# A nanobody interface with a Pseudomonas DUF3757 protein

## The starting complex

The starting design is a nanobody that lies across the strands and adjoining loops of a DUF3757 domain-containing protein from an unclassified Pseudomonas.

Target: MLDAPKPSNGVLPMRSFSLAAAVAVLVMSEQALAATCPATSDIEQRASESGGFLYAAKGNWRGENPSAGKEDLPTLKFVNAKITDQAVICRYEGGTAAFLSLSRPTTAKATGSAWKNNTCEGEVGSCAFD

Starting nanobody: QVQLVESGGGLVQAGGSLRLSCAASGSNSRLLDMGWYRQAPGKQRELVAVIIDLGHKHYADSVEGRSTISSDNAKNTVYLQLSSLKPEDTAVYYCNAFFEIHGGGVYFKYYWGQGTQVTVSS

A model of the two together, with the target as the first chain:
């Protein structure tokens, strides 16, 4: 009747700690950079059952345009961003009549240099937020 | 609830003008974008004009130079002035508004008016 040895046998604990340490390092390398409105190349579209298109981007961005055509997306360029107390709104316009508002429900703080009264126009890089 | 009420449509001779208006109202919501779309018989709904923050305006090529979108923020009302009207401008004109809706959570929705008919006779 002897106690079972602790799981501190050199094989199991060392392998587990090495893997955990590597994962922690990867998490610590996540961006400290401020966010911006999605680039149009990062926006995905899918046909809507009610006509037009639905839009999404990584980071819980969503939008729709019931009069949009498939070819509108590559023509879109950033127009402005707006911060409300409950969301960030990104607006894009393009081509002949393309227009899109993307929205992300979040609390955000303006950090870019071009913000004025929680609205930012100009280049997307000047409209950063946290 | 959000409501949009259009007015100002009607029958007009080619070369004439019309001013459409749309009043927006709603509780527990924030108005973000307003605009006008139109739909002719047998065609898809198309953008005419939109107005957003700071008075930025975007027009479809088909109406640029013949239309002006404007707003009266004190009345939550958007206007579309159409001039030099042509028979091909005949359509139902819809007011459109994009709202941030507040209630158990936050979500976003486009609302449409019931439409106002514009008919341009030759």
């Amino acid at each position: 009747m002897l106690d079972a040895p602790k799981p501190s046998n050199g094989v199991l604990p060392m392998r587990s700690f090495s893997l955990a340490a590597a994962v922690a390092v990867l998490v610590m390398s996540e961006q400290a950079l401020a966010a911006t409105c999605p680039a149009t190349s990062d926006i995905e579209q899918r046909a809507s059952e009610s006509g037009g298109f639905l839009y999404a981007a990584k980071g819980n961005w969503r939008g729709e345009n019931p009069s949009a055509g498939k070819e509108d997306l590559p023509t879109l360029k950033f127009v402005n961003a707006k911060i409300t107390d409950q969301a960030v709104i990104c607006r894009y316009e393009g081509g002949t009549a393309a227009f899109l508002s993307l929205s992300r429900p979040t609390t955000a703080k303006a950090t870019g240099s071009a913000w004025k009264n929680n609205t930012c126009e100009g280049e997307v890089g000047s409209c950063a937020f946290d | 609830q959000v409501q949009l009420v259009e007015s100002g449509g009607g029958l007009v001779q080619a070369g004439g003008s019309l001013r459409l208006s749309c009043a927006a109202s709603g509780s527990n919501s924030r108005l973000l974008d307003m605009g006008w779309y139109r739909q002719a018989p047998g065609k898809q709904r198309e953008l005419v004009a939109v107005i957003i923050d700071l008075g930025h305006k975007h027009y479809a090529d088909s109406v640029e130079g013949r239309s002006t979108i404007s707003s009266d923020n004190a009345k939550n009302t958007v206007y579309l002035q159409l001039s030099s009207l042509k028979p091909e401008d005949t359509a139902v004109y819809y007011c459109n508004a994009f709202f941030e809706i507040h209630g158990g959570g936050v979500y976003f929705k486009y609302y449409w008016g019931q439409g106002t008919q514009v008919t341009v006779s030759s």

Every structure and every effect on binding described here comes from computation, not experiment. Residues are numbered sequentially, without an antibody scheme.

CDR1 and CDR2 meet the target's charged Lys82, Arg91 and Glu93. CDR3 covers target residues including Gln86, Ile89 and Ser103, while the framework rests against the target loops bearing Pro66 and Ala97. Each trial mutates the reference, meaning the best design so far.

## CDR2 and CDR3 against the strands

Trial 1 changes binder His56 to Tyr. The histidine touches target Val79 and hydrogen-bonds to Glu93. Predicted affinity decreases sharply, and the variant cannot be placed reliably on the target. The larger ring may fit poorly here.

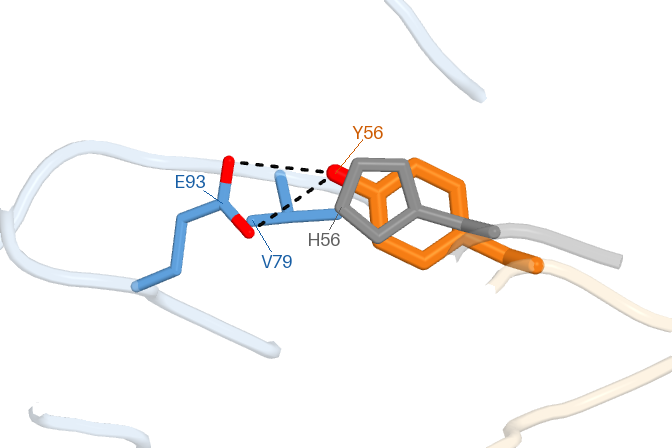
His56 to Tyr is shown beside target Val79 and Glu93, with the old side chain gray, the new one orange and target residues blue. Each close-up shows one of several predicted models, with close polar atoms joined by dashes; a bond that most other predictions lack is treated as absent in the text.

Trial 2 mutates binder Tyr110 to His in CDR3, where the tyrosine lies against target Glu64. The variant is predicted to bind far better and becomes the reference. Histidine touches the same glutamate, so the contacts alone do not explain the gain.

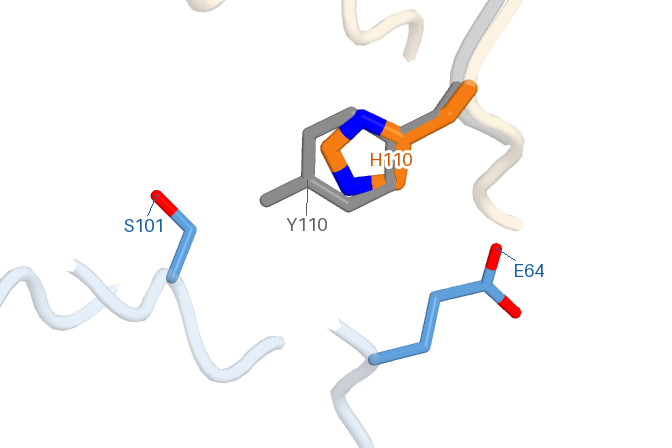
Tyr110 to His is shown near target Glu64 and Ser101.

Trial 3 introduces binder His56 to Tyr with His110 present, again replacing the ring that meets target Val79 and Glu93. The mutation is predicted to be severely damaging. Tyrosine keeps the local contacts, but binder Leu32 loses its backbone hydrogen bond to target Arg91. Accommodating the larger ring may shift the binder elsewhere.

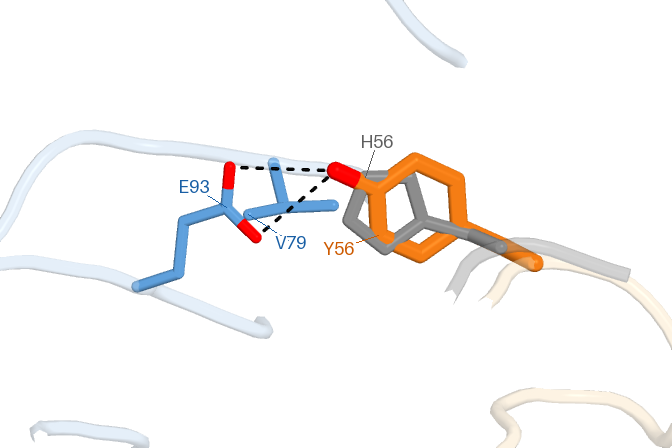
His56 to Tyr appears with target Val79 and Glu93.

Trial 4 changes binder Phe108 to Val. This CDR3 ring spans target Ala87, Ile89, Ser103 and Pro105. Predicted affinity decreases greatly. Valine reaches only Ser103, and the backbone hydrogen bond between binder Asp61 and target Thr96 disappears. Although hydrophobic, valine is probably too short to cover this largely nonpolar patch.

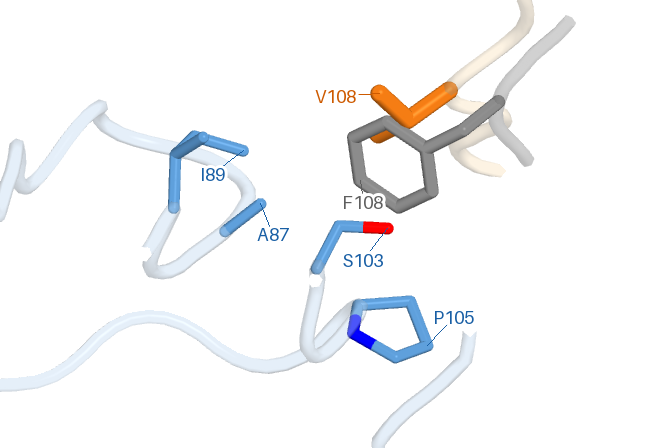
Phe108 to Val is drawn among target Ala87, Ile89, Ser103 and Pro105.

## The target loop at Asp85 and Gln86

Trial 5 mutates binder His102 to Phe, at a CDR3 position touching target Gln86. This variant is predicted to bind worse. The Gln86 contact persists, and binder Asp53 and Glu100 gain hydrogen bonds to target Asn80 and Gln86, respectively. However, binder Arg30 leaves target Thr84 and Asp85, and binder Leu32 loses its bond to Arg91. The disturbance to CDR1 seems to outweigh the gains.

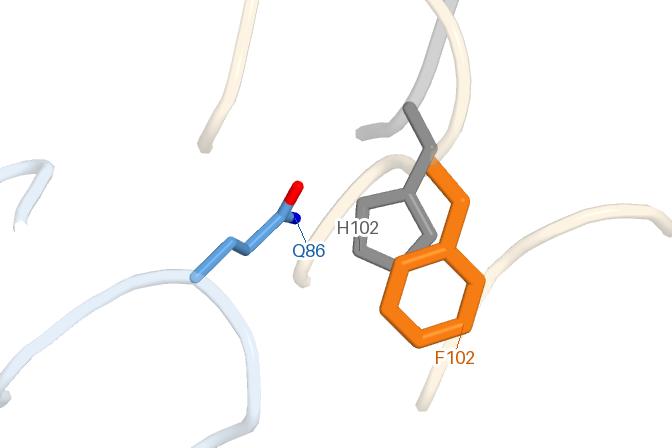
His102 to Phe is shown beside target Gln86.

Trial 6 changes binder Arg30 to Gly in CDR1. The arginine rests on target Thr84 and forms a salt bridge with Asp85. The mutation is predicted to be tolerated, with about the same affinity, and the reference keeps Arg30. Glycine makes no lasting contact, while binder Ala60 and Val106 now meet target Ala97 and Pro105, respectively. Binder Glu100 also no longer sits near the like-charged Asp85. These changes may offset the lost bridge.

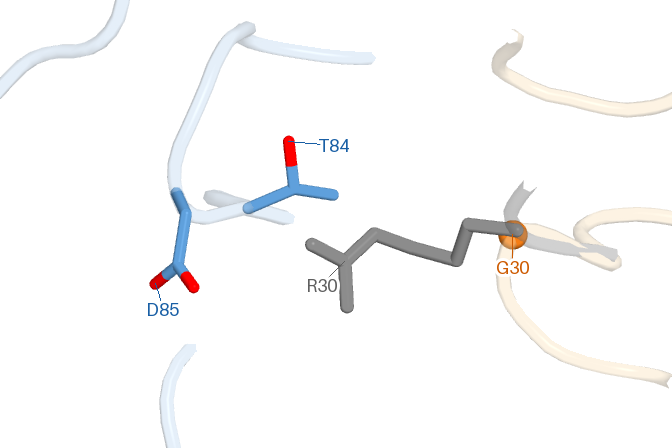
Arg30 to Gly appears with target Thr84 and Asp85.

## Around target Arg91 and Ser101

Trial 7 mutates binder Leu32 to Pro. This CDR1 leucine contacts target Lys82 and Ile89, and its backbone hydrogen-bonds to Arg91. Predicted affinity decreases steeply. Proline only grazes Ile89 and Arg91, and binder Arg30 and Leu47 lose their target contacts. Its ring restricts the backbone and probably reshapes the loop.

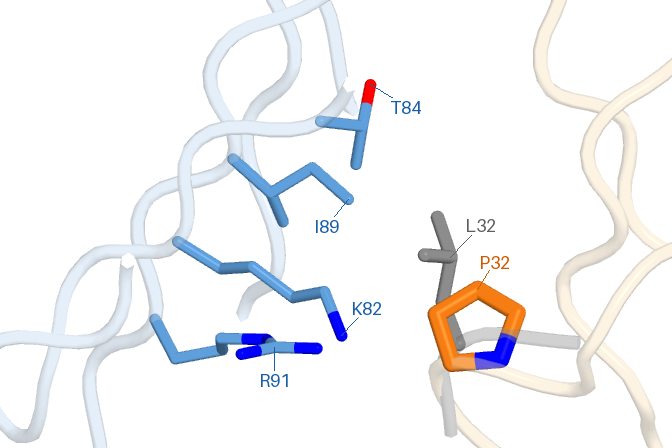
Leu32 to Pro is drawn with target Lys82, Thr84, Ile89 and Arg91.

In trial 8, the mutation is binder Asp33 to Tyr. The CDR1 aspartate forms a salt bridge with target Arg91 and a hydrogen bond with Ser101. The change is predicted to be highly damaging, and no dependable model of the complex emerges. A bulky ring probably cannot fit where the short polar group sits.

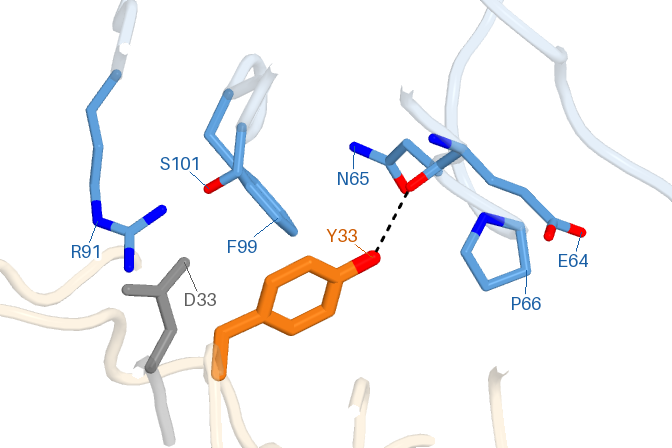
Asp33 to Tyr is shown among target residues including Arg91, Phe99 and Ser101.

Trial 9 changes binder Phe98 to Gln, replacing a CDR3 ring that lies against target Ser101. The variant is predicted to bind far worse. Its placement is uncertain, so no new contacts can be assigned. The ring may provide packing, or support for CDR3, that a flexible amide cannot.

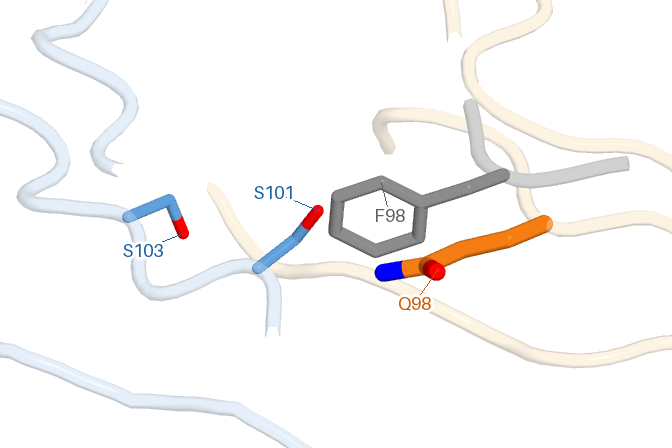
Phe98 to Gln appears beside target Ser101 and Ser103.

Trial 10 mutates binder Asp33 to Trp, at the position bonded to target Arg91 and Ser101. Predicted affinity decreases greatly, with no well-defined binding arrangement. As with tyrosine, crowding and the loss of polar bonds are likely causes.

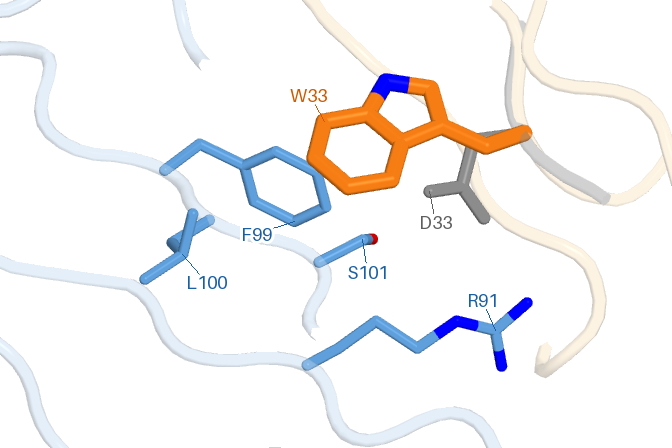
Asp33 to Trp is overlaid on the earlier design's pose, with target Arg91, Phe99, Leu100 and Ser101.

Trial 11 changes binder Ile52 to Asp in CDR2. The isoleucine sits against target Arg91 and Phe99. The mutation is predicted to be advantageous and joins His110 in the reference. Aspartate gives up Phe99 but stays against Arg91, adding a salt bridge to it and a hydrogen bond to target Asn80. Elsewhere, binder Tyr37, Leu54 and His56 gain packing, while Asp61 loses its backbone bond to target Thr96. The likely benefit is a carboxylate that complements its positive and polar neighbors.

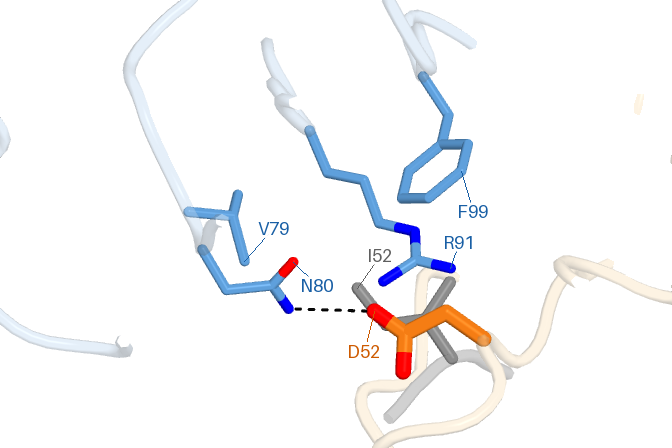
Ile52 to Asp is drawn with target Val79, Asn80, Arg91 and Phe99.

Trial 12 mutates binder Asp33 to Asn, removing the charge from the partner of target Arg91 and Ser101. Predicted affinity is essentially unchanged, and the reference retains aspartate. Asparagine hydrogen-bonds to both target residues. Together with the aromatic variants, this suggests that size and hydrogen bonding matter more than charge here, at least once binder Asp52 also pairs with Arg91.

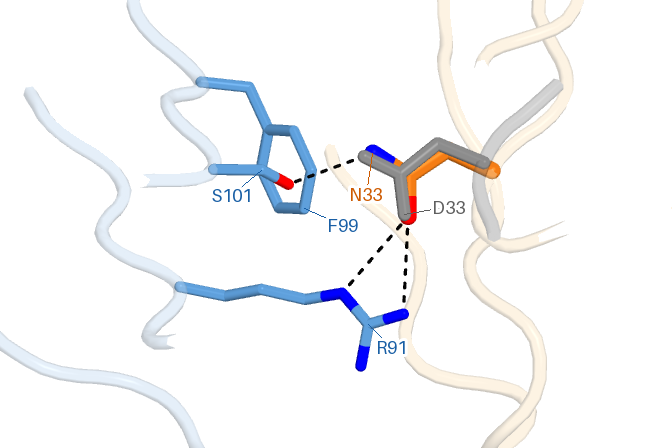
Asp33 to Asn is shown near target Arg91, Phe99 and Ser101.

## CDR2 beside target Asn80 and Lys82

Trial 13 changes binder Asp53 to Trp. The aspartate lies against target Lys82 and forms salt bridges with it and Arg91. The variant is predicted to bind much worse and has no reliable docked position. Tryptophan cannot pair with these charges as a carboxylate does, and probably crowds the site.

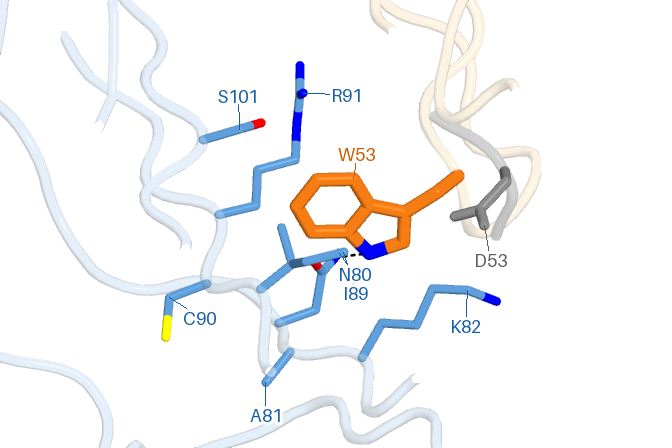
Asp53 to Trp appears among target residues including Asn80, Lys82, Ile89 and Arg91.

Trial 14 mutates binder Asp53 to Glu, lengthening the side chain that bridges target Lys82 and Arg91. Predicted affinity decreases, though less than with tryptophan. Glutamate makes the same contacts, which leaves the loss unexplained. Its extra length and flexibility may make those bridges costlier to form.

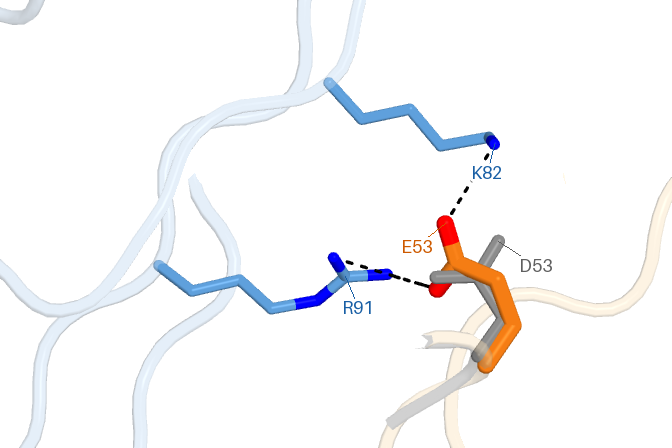
Asp53 to Glu is drawn with target Lys82 and Arg91.

Trial 15 changes binder Leu54 to Lys, where the leucine touches target Asn80 and Thr119. The mutation is predicted to be strongly damaging, and the complex cannot be modelled with confidence. Lysine may sacrifice nonpolar packing while bringing positive charge near target Lys82 and Arg91.

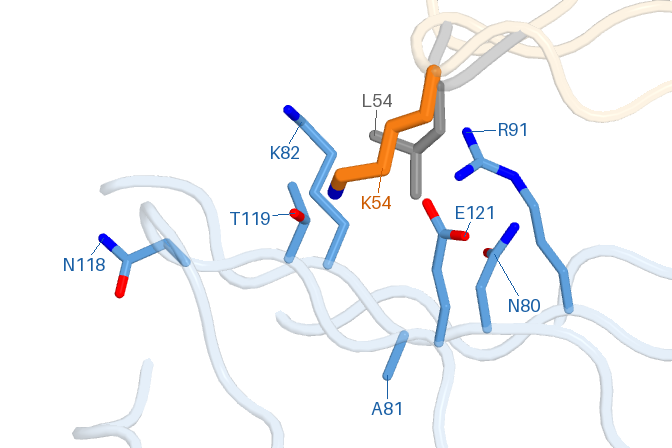
Leu54 to Lys is overlaid on the earlier design's pose, with target residues including Asn80, Lys82, Arg91 and Thr119.

## The whole interface

The best design carries Tyr110 to His and Ile52 to Asp, and is predicted to bind far better than the starting nanobody.

Final nanobody: QVQLVESGGGLVQAGGSLRLSCAASGSNSRLLDMGWYRQAPGKQRELVAVIDDLGHKHYADSVEGRSTISSDNAKNTVYLQLSSLKPEDTAVYYCNAFFEIHGGGVYFKHYWGQGTQVTVSS

In its confidently modelled interface, binder His110 touches target Glu64 and Pro66 and hydrogen-bonds to the Glu64 backbone.

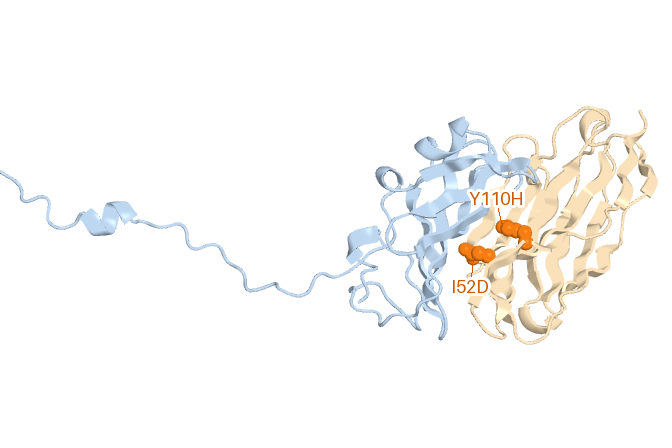
The final complex shows the target in pale blue, the binder in pale orange, and the side chains from Ile52 to Asp and Tyr110 to His as orange spheres.

The predictions favor short, polar side chains facing target Lys82 and Arg91: aspartate at binder positions 52 and 53, and aspartate or, alongside Asp52, asparagine at 33. Around this center they favor nonpolar packing from binder Leu32, Leu54, Phe98 and Phe108. Histidine is preferred to tyrosine at binder positions 56 and 110, and to phenylalanine at 102, whereas the Arg30 salt bridge appears dispensable.

They argue against large aromatics at binder positions 33 and 53, a longer acid at 53, proline at 32, lysine at 54, glutamine at 98 and a side chain as short as valine at 108.